Biochemist: The target is an ArsR-type helix-turn-helix protein from Magnetospirillum moscoviense, and the binder is a 67-residue minibinder.

Target sequence: MANPVRLAILSELANGERSVGELRDLVGLQPSALSQHLARLRVAGLVTTRRDATRIYYSLAENQTRALLRGLRQAVAL

Starting binder: MSSAERRILDILEKYLDYVIDALIAMRANGIEYDEERVEQIANIHKEDARRRIRRVLRREARRAAAQ

Co-folded model of the target and the binder:
Amino acid sequence: MANPVRLAILSELANGERSVGELRDLVGLQPSALSQHLARLRVAGLVTTRRDATRIYYSLAENQTRALLRGLRQAVAL
Amino acid sequence: MSSAERRILDILEKYLDYVIDALIAMRANGIEYDEERVEQIANIHKEDARRRIRRVLRREARRAAAQ
């Protein structure tokens, strides 16, 4: 059964920087599952992190994600 | 969420997996990339995704017309 977790994560980050807690609440994942998806995106170079006190924030890697988001828009633009 | 919507989301998730896996493989081999290279990789899989989405929508239209 398809779960559009990566679409949801990318969609939320396209709207701005998000903490891990915000992402978990928005996509409804357990912390360990979310962490694994975010780690994969980070290894791919599609997201970056910023630490503020005890929280870690994620945002899209601007240059790399522009092309990816364009591809997504074109795939649904029939 | 309709069955057609679920199938389209699955197609898009698989498209993302292909692109993400290609980027991971590049970094694992010490290959840096920029926006242009991500676009090239995304374009490799884009037309397959569009074709599959088009098929889902055509099948949905036929079902609606048959009712």

Where is the site?

Structural biologist: It spans the target's N-terminal stretch from M1 to L10, its R40 to L46 segment, and its C-terminal region from N63 onward. The binder lays two helices across it. Every structure and outcome here is a model's prediction, not a laboratory measurement. Each mutant is built on, and compared with, the best design so far, the incumbent.

Biochemist: Explain what V38T/K46Y does to binding.

Structural biologist: It is predicted to impair binding, so the starting design stays. On the binder's second helix, polar T38 keeps valine's contact with target Q64 but loses A67. Y46 lies against target G71 and Q74 without lysine's hydrogen bond to Q74. Either loss could be responsible.

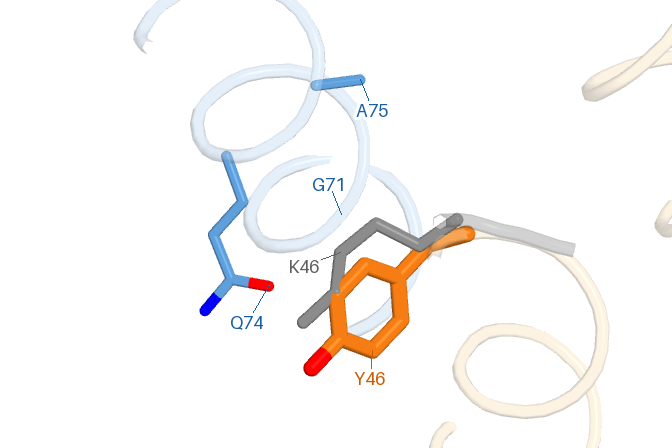
K46Y near target G71, Q74 and A75, with the old side chain gray, the new one orange and target residues blue. The close-ups each come from a single predicted structure, whose polar contacts are dashed; the description keeps to bonds found in a majority of the models.

Biochemist: Can I order D10L/D17E without losing binding?

Structural biologist: Yes, predicted binding improves, and this becomes the incumbent. In the first helix, leucine at 10 settles against target A2, which aspartate only grazed. E17 rests against target R6 but gives up aspartate's salt bridges to R6 and R40. Added nonpolar contact may outweigh that, though neither change is tested alone.

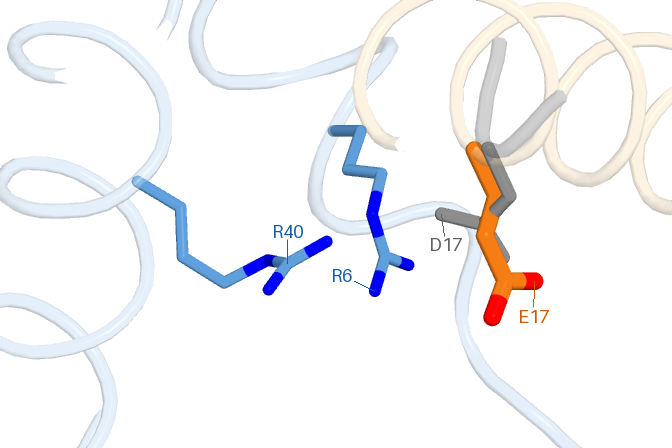
D17E beside target R6 and R40.

Biochemist: Is I53V a favourable change?

Structural biologist: No, the prediction is unfavourable, and isoleucine stays. From the second helix it reaches target L78. Valine, a carbon shorter, only brushes target A75 and V76, and binder R50 loses L78 too. This hydrophobic patch seems to need the longer reach.

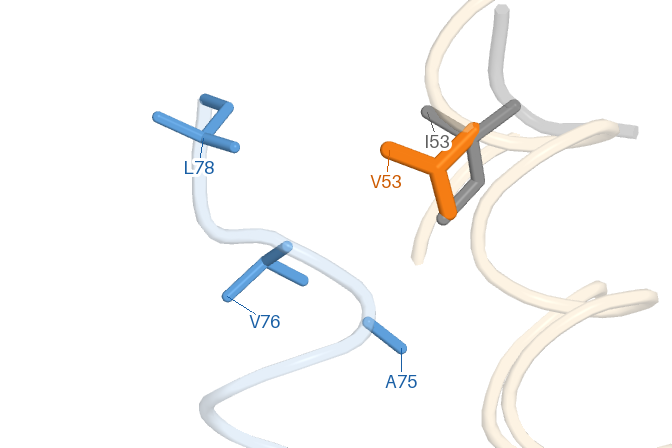
I53V with target A75, V76 and L78.

Biochemist: What does E13D do?

Structural biologist: It enhances predicted binding and is carried forward. Aspartate keeps glutamate's hydrogen bonds to the backbone of target V5, R6 and L7, and the salt bridge to R6. An acid suits the exposed amides at the start of a helix. The shorter one probably draws the binder closer, since binder L9 now meets target L7, and binder L10 meets target N3 and P4.

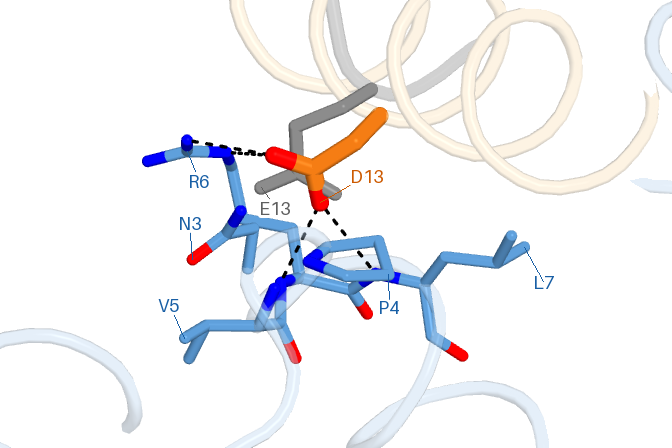
E13D at target residues N3 through L7.

Biochemist: Would R27Q/R50N be safe to order?

Structural biologist: No, binding is expected to drop, so the incumbent stands. Q27, late in the first helix, touches target V43 but loses arginine's hydrogen bond to its backbone. N50 still contacts target A75 and L78, but seems too short for the backbone hydrogen bonds arginine makes to Q74 and L78.

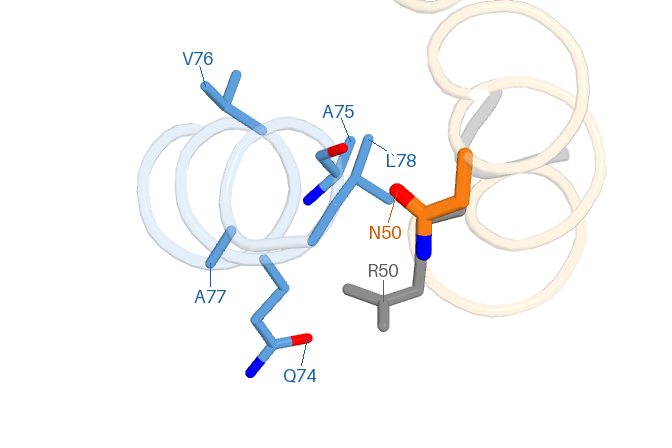
R50N facing target residues Q74 through L78.

Biochemist: Could you say whether S2T/Y33P is favourable?

Structural biologist: Yes, it is predicted to be, and both changes are kept. Position 2 has no lasting target contact either way. In the loop between the helices, proline trades tyrosine's hydrogen bond to the target A44 backbone for a main-chain bond to Q64, while binder R27 picks up A44. Proline may stiffen the loop, but its share of the gain isn't isolated.

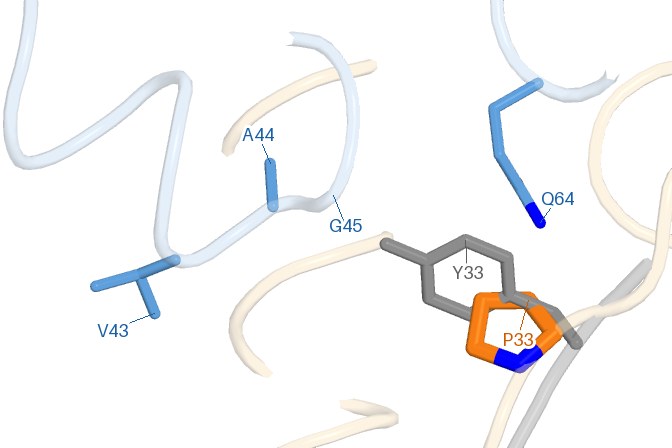
Y33P near target V43, A44, G45 and Q64.

Biochemist: Explain the effect of R62A.

Structural biologist: It leaves predicted binding about the same and isn't adopted. Near the end of the second helix, neither arginine nor alanine engages the target consistently.

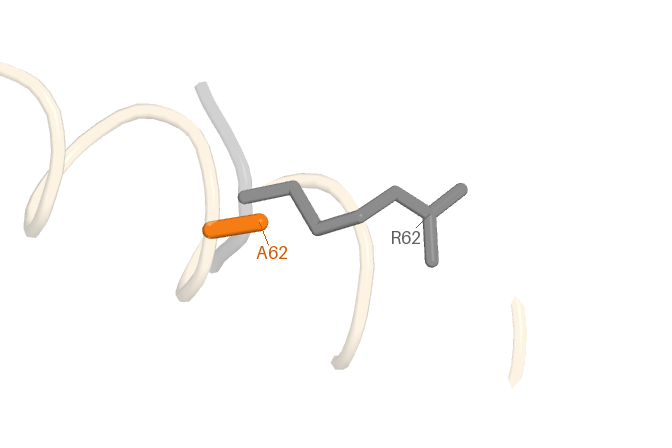
R62A, with no target residue close enough to draw.

Biochemist: Can I order D13M/D21L without worrying?

Structural biologist: No, predicted binding falls sharply, and the mutant is dropped. The model cannot place it reliably, so its contacts are unknown. Methionine can't reproduce aspartate's polar bonds around target R6, and leucine can't form D21's salt bridge to target R40. Stripping both acids from the first helix plausibly unmoors it.

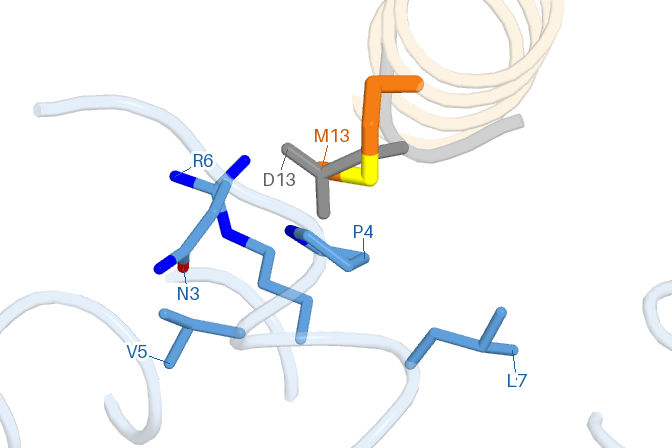
D13M with target residues N3 through L7.

Biochemist: Is V19I/E32P favourable?

Structural biologist: Yes, by the prediction, and it takes over as incumbent. Isoleucine sits against target L68 as valine did, perhaps filling the space better, while loop position 32 stays clear of the target. Elsewhere, binder E17 gains a salt bridge to target R6 and binder I20 meets target R40, though other contacts slip. The credit can't be divided.

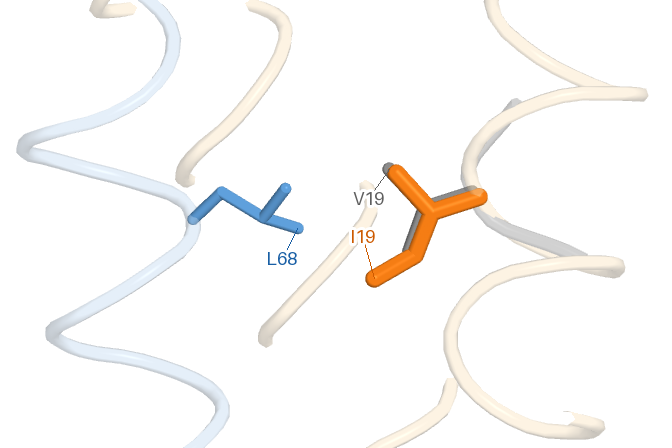
V19I next to target L68.

Biochemist: What does A42Q/R50H do to binding?

Structural biologist: It is predicted to impair it severely, so neither change stays. Alanine hardly meets target G71, whereas glutamine presses against L68 and G71 and hydrogen-bonds to the A67 backbone, possibly crowding the interface. Histidine bonds to the target A75 backbone but loses arginine's bonds to Q74 and A77 and its contact with L78. Binder E17 and E35 also lose salt bridges to target R6 and R66, respectively.

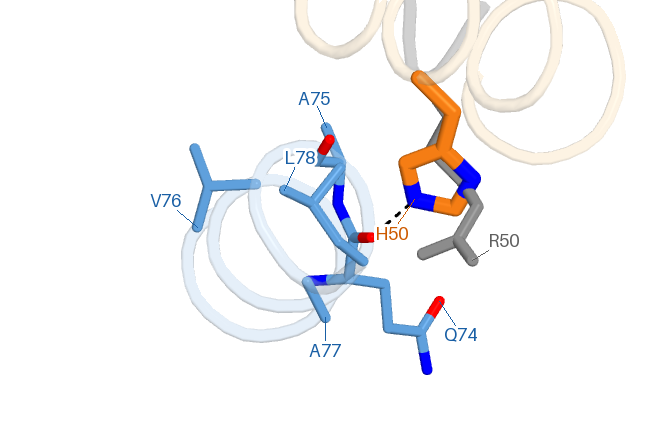
R50H alongside target residues Q74 through L78.

Biochemist: Can I order K46M and expect binding to hold?

Structural biologist: No, expect a large drop, so lysine stays. Methionine turns toward target L72 and A75, abandoning the hydrogen bond to Q74. Binder L12 and Y15 both lose target L72, as if displaced. Tyrosine lacked that bond too, which suggests this position needs lysine's polar tip.

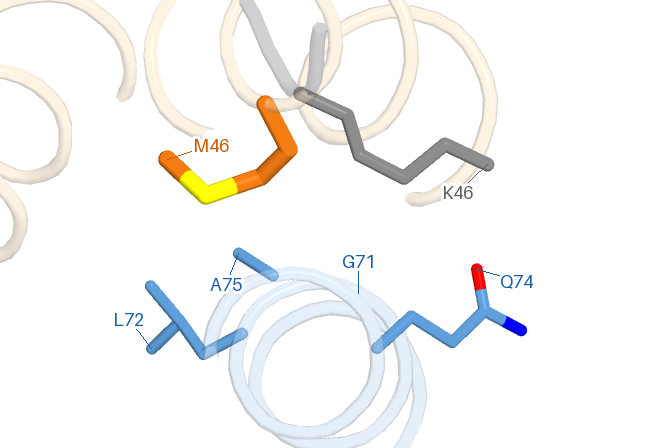
K46M among target G71, L72, Q74 and A75.

Biochemist: Would you call E17Q/R27W favourable?

Structural biologist: No, it is computed to be unfavourable and is set aside. Glutamine hydrogen-bonds to target R6 but has no charge for a salt bridge. Tryptophan keeps the bond to the target V43 backbone and leans onto A44, while binder I20 loses target R40 and binder P33 loses target G45. Lost charge or added bulk could explain it.

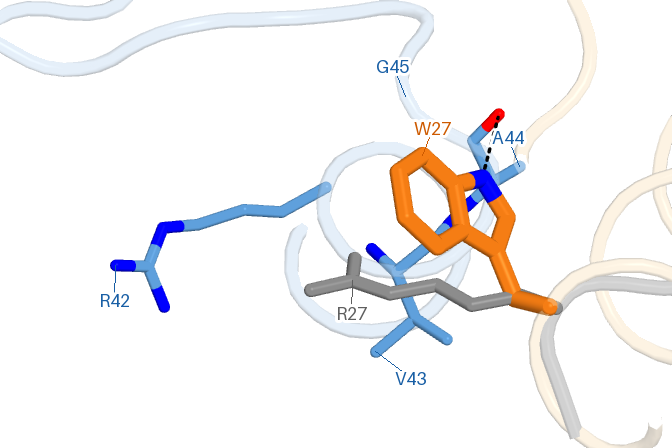
R27W by target residues R42 through G45.

Biochemist: Explain what R27N does.

Structural biologist: Predicted binding is essentially unchanged, and the incumbent remains. Asparagine keeps the hydrogen bond to the target V43 backbone without otherwise nestling against that residue. Arginine's length and charge seem dispensable here.

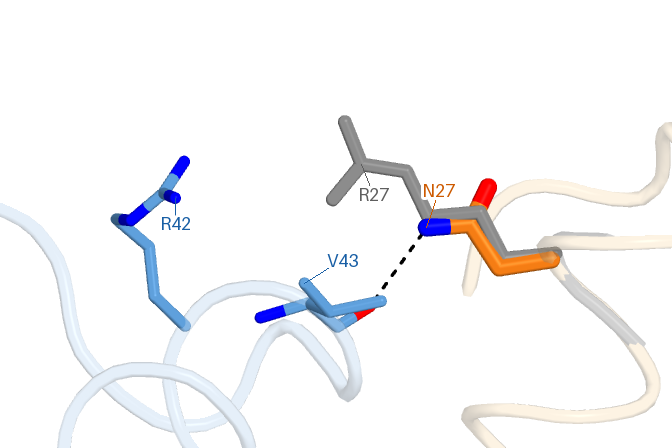
R27N near target R42 and V43.

Biochemist: Is D21G/L57K safe to order?

Structural biologist: No, predicted binding drops steeply, and it isn't kept. Glycine removes the salt bridge to target R40 and may loosen the first helix, and although binder E17 picks up R40, that evidently doesn't compensate. Position 57 only skims the target around L78 as either residue, though binder I53 loses L78. I suspect the glycine more, but it isn't tested alone.

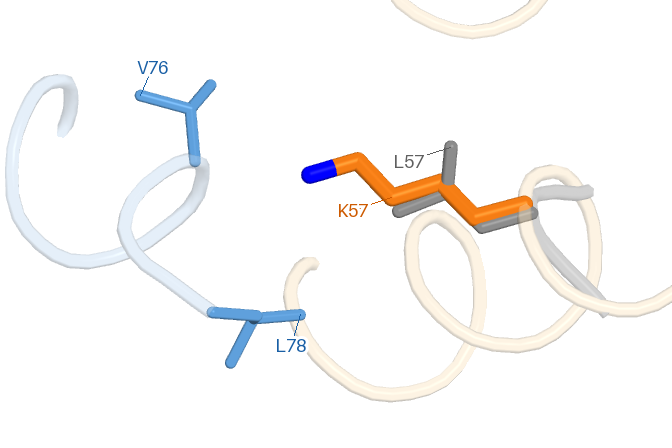
L57K near target V76 and L78.

Biochemist: Could you say whether L9M/R27V helps?

Structural biologist: It is neutral in the prediction and isn't carried forward. Methionine covers target P4 and L7 as leucine does. Valine loses the hydrogen bond to target V43 and scarcely reaches it, so even that bond looks optional. That hints that R50N drove the R27Q/R50N loss.

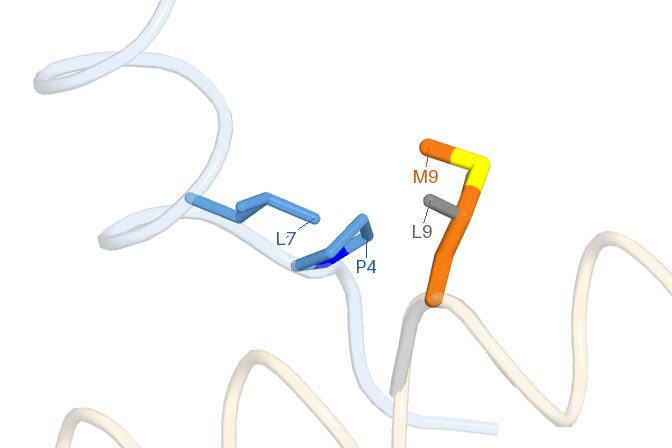
L9M against target P4 and L7.

Biochemist: What is the effect of E39D?

Structural biologist: Modelled binding hardly moves, and glutamate stays. The shorter acid loses the salt bridge from the second helix to target R70, only brushing it and A67. That bridge apparently adds little, perhaps because binder E35 also pairs with R70.

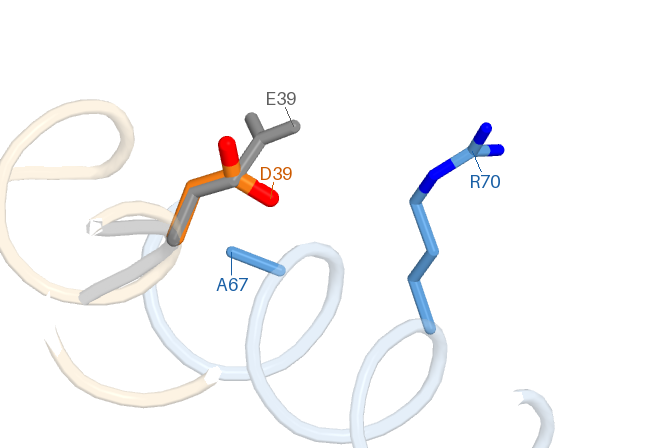
E39D near target A67 and R70.

Biochemist: Can I order L10W/L16Y without losing binding?

Structural biologist: No, the prediction is much worse, with no dependable bound arrangement, so the incumbent stands. Binder L10 lies along target A2, N3 and P4, and binder L16 nests among target R6, L7, L10, L68 and L72. Aromatic rings may be too large, and tyrosine would bring a hydroxyl into a mostly greasy pocket.

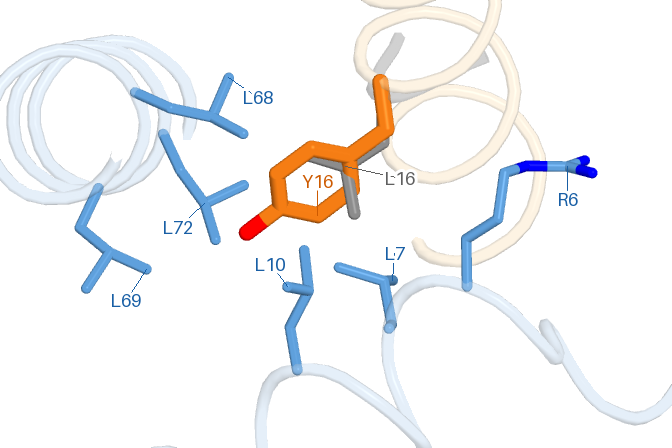
L16Y amid target R6, L7, L10, L68, L69 and L72.

Biochemist: Is L12F/A49L favourable?

Structural biologist: No, it is predicted to be unfavourable and isn't adopted. Phenylalanine keeps leucine's contact with target V76 but loses L72, as does binder L16. Leucine at 49 only grazes target A75 and V76, adding little over alanine. The extra bulk may prop the surfaces apart.

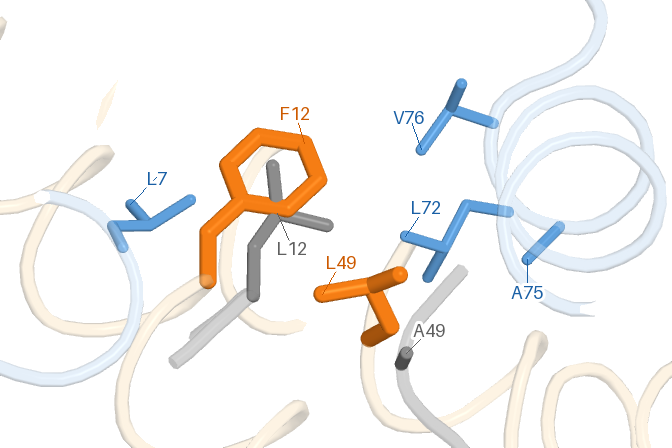
L12F and A49L with target L7, L72, A75 and V76.

Biochemist: Which design comes out best overall?

Structural biologist: The one carrying S2T/D10L/E13D/D17E/V19I/E32P/Y33P. Its predicted binding is far better than the starting design's, and its interface is modelled with confidence.

Final binder: MTSAERRILLILDKYLEYIIDALIAMRANGIPPDEERVEQIANIHKEDARRRIRRVLRREARRAAAQ

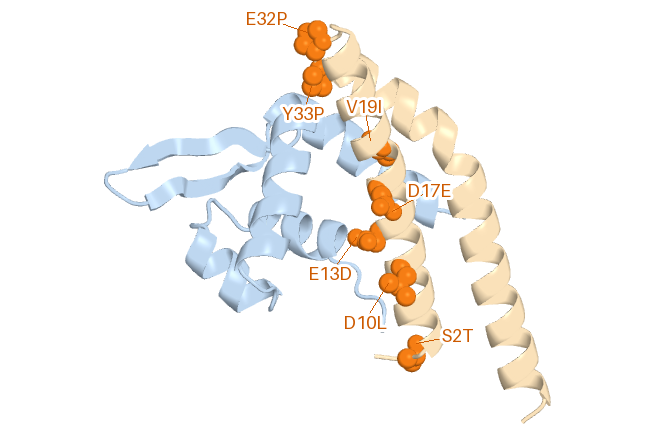
The whole final complex, with the target pale blue, the binder pale orange and side chains that differ from the start as orange spheres.

Biochemist: So what does this target want from a binder?

Structural biologist: The predictions favour an aliphatic core framed by polar anchors. On the first helix, that means aspartate at 13 for the backbone of target V5 to L7, and acids at 17 and 21 for target R6 and R40. Binder L10, L12, L16 and I19 supply moderately sized hydrophobic side chains, and prolines suit the connecting loop. On the second helix, they favour lysine at 46 for target Q74, arginine at 50 for the target's C-terminal backbone, and isoleucine at 53 for target L78.

Binder positions 9, 27, 39 and 62 tolerate some substitution. Avoid replacing K46 with a hydrophobe or shortening I53, each of which is predicted to hurt on its own. On the evidence of paired changes, also avoid removing the first helix's anchoring acids, shortening R50, or adding bulk at 12, 16 and 42.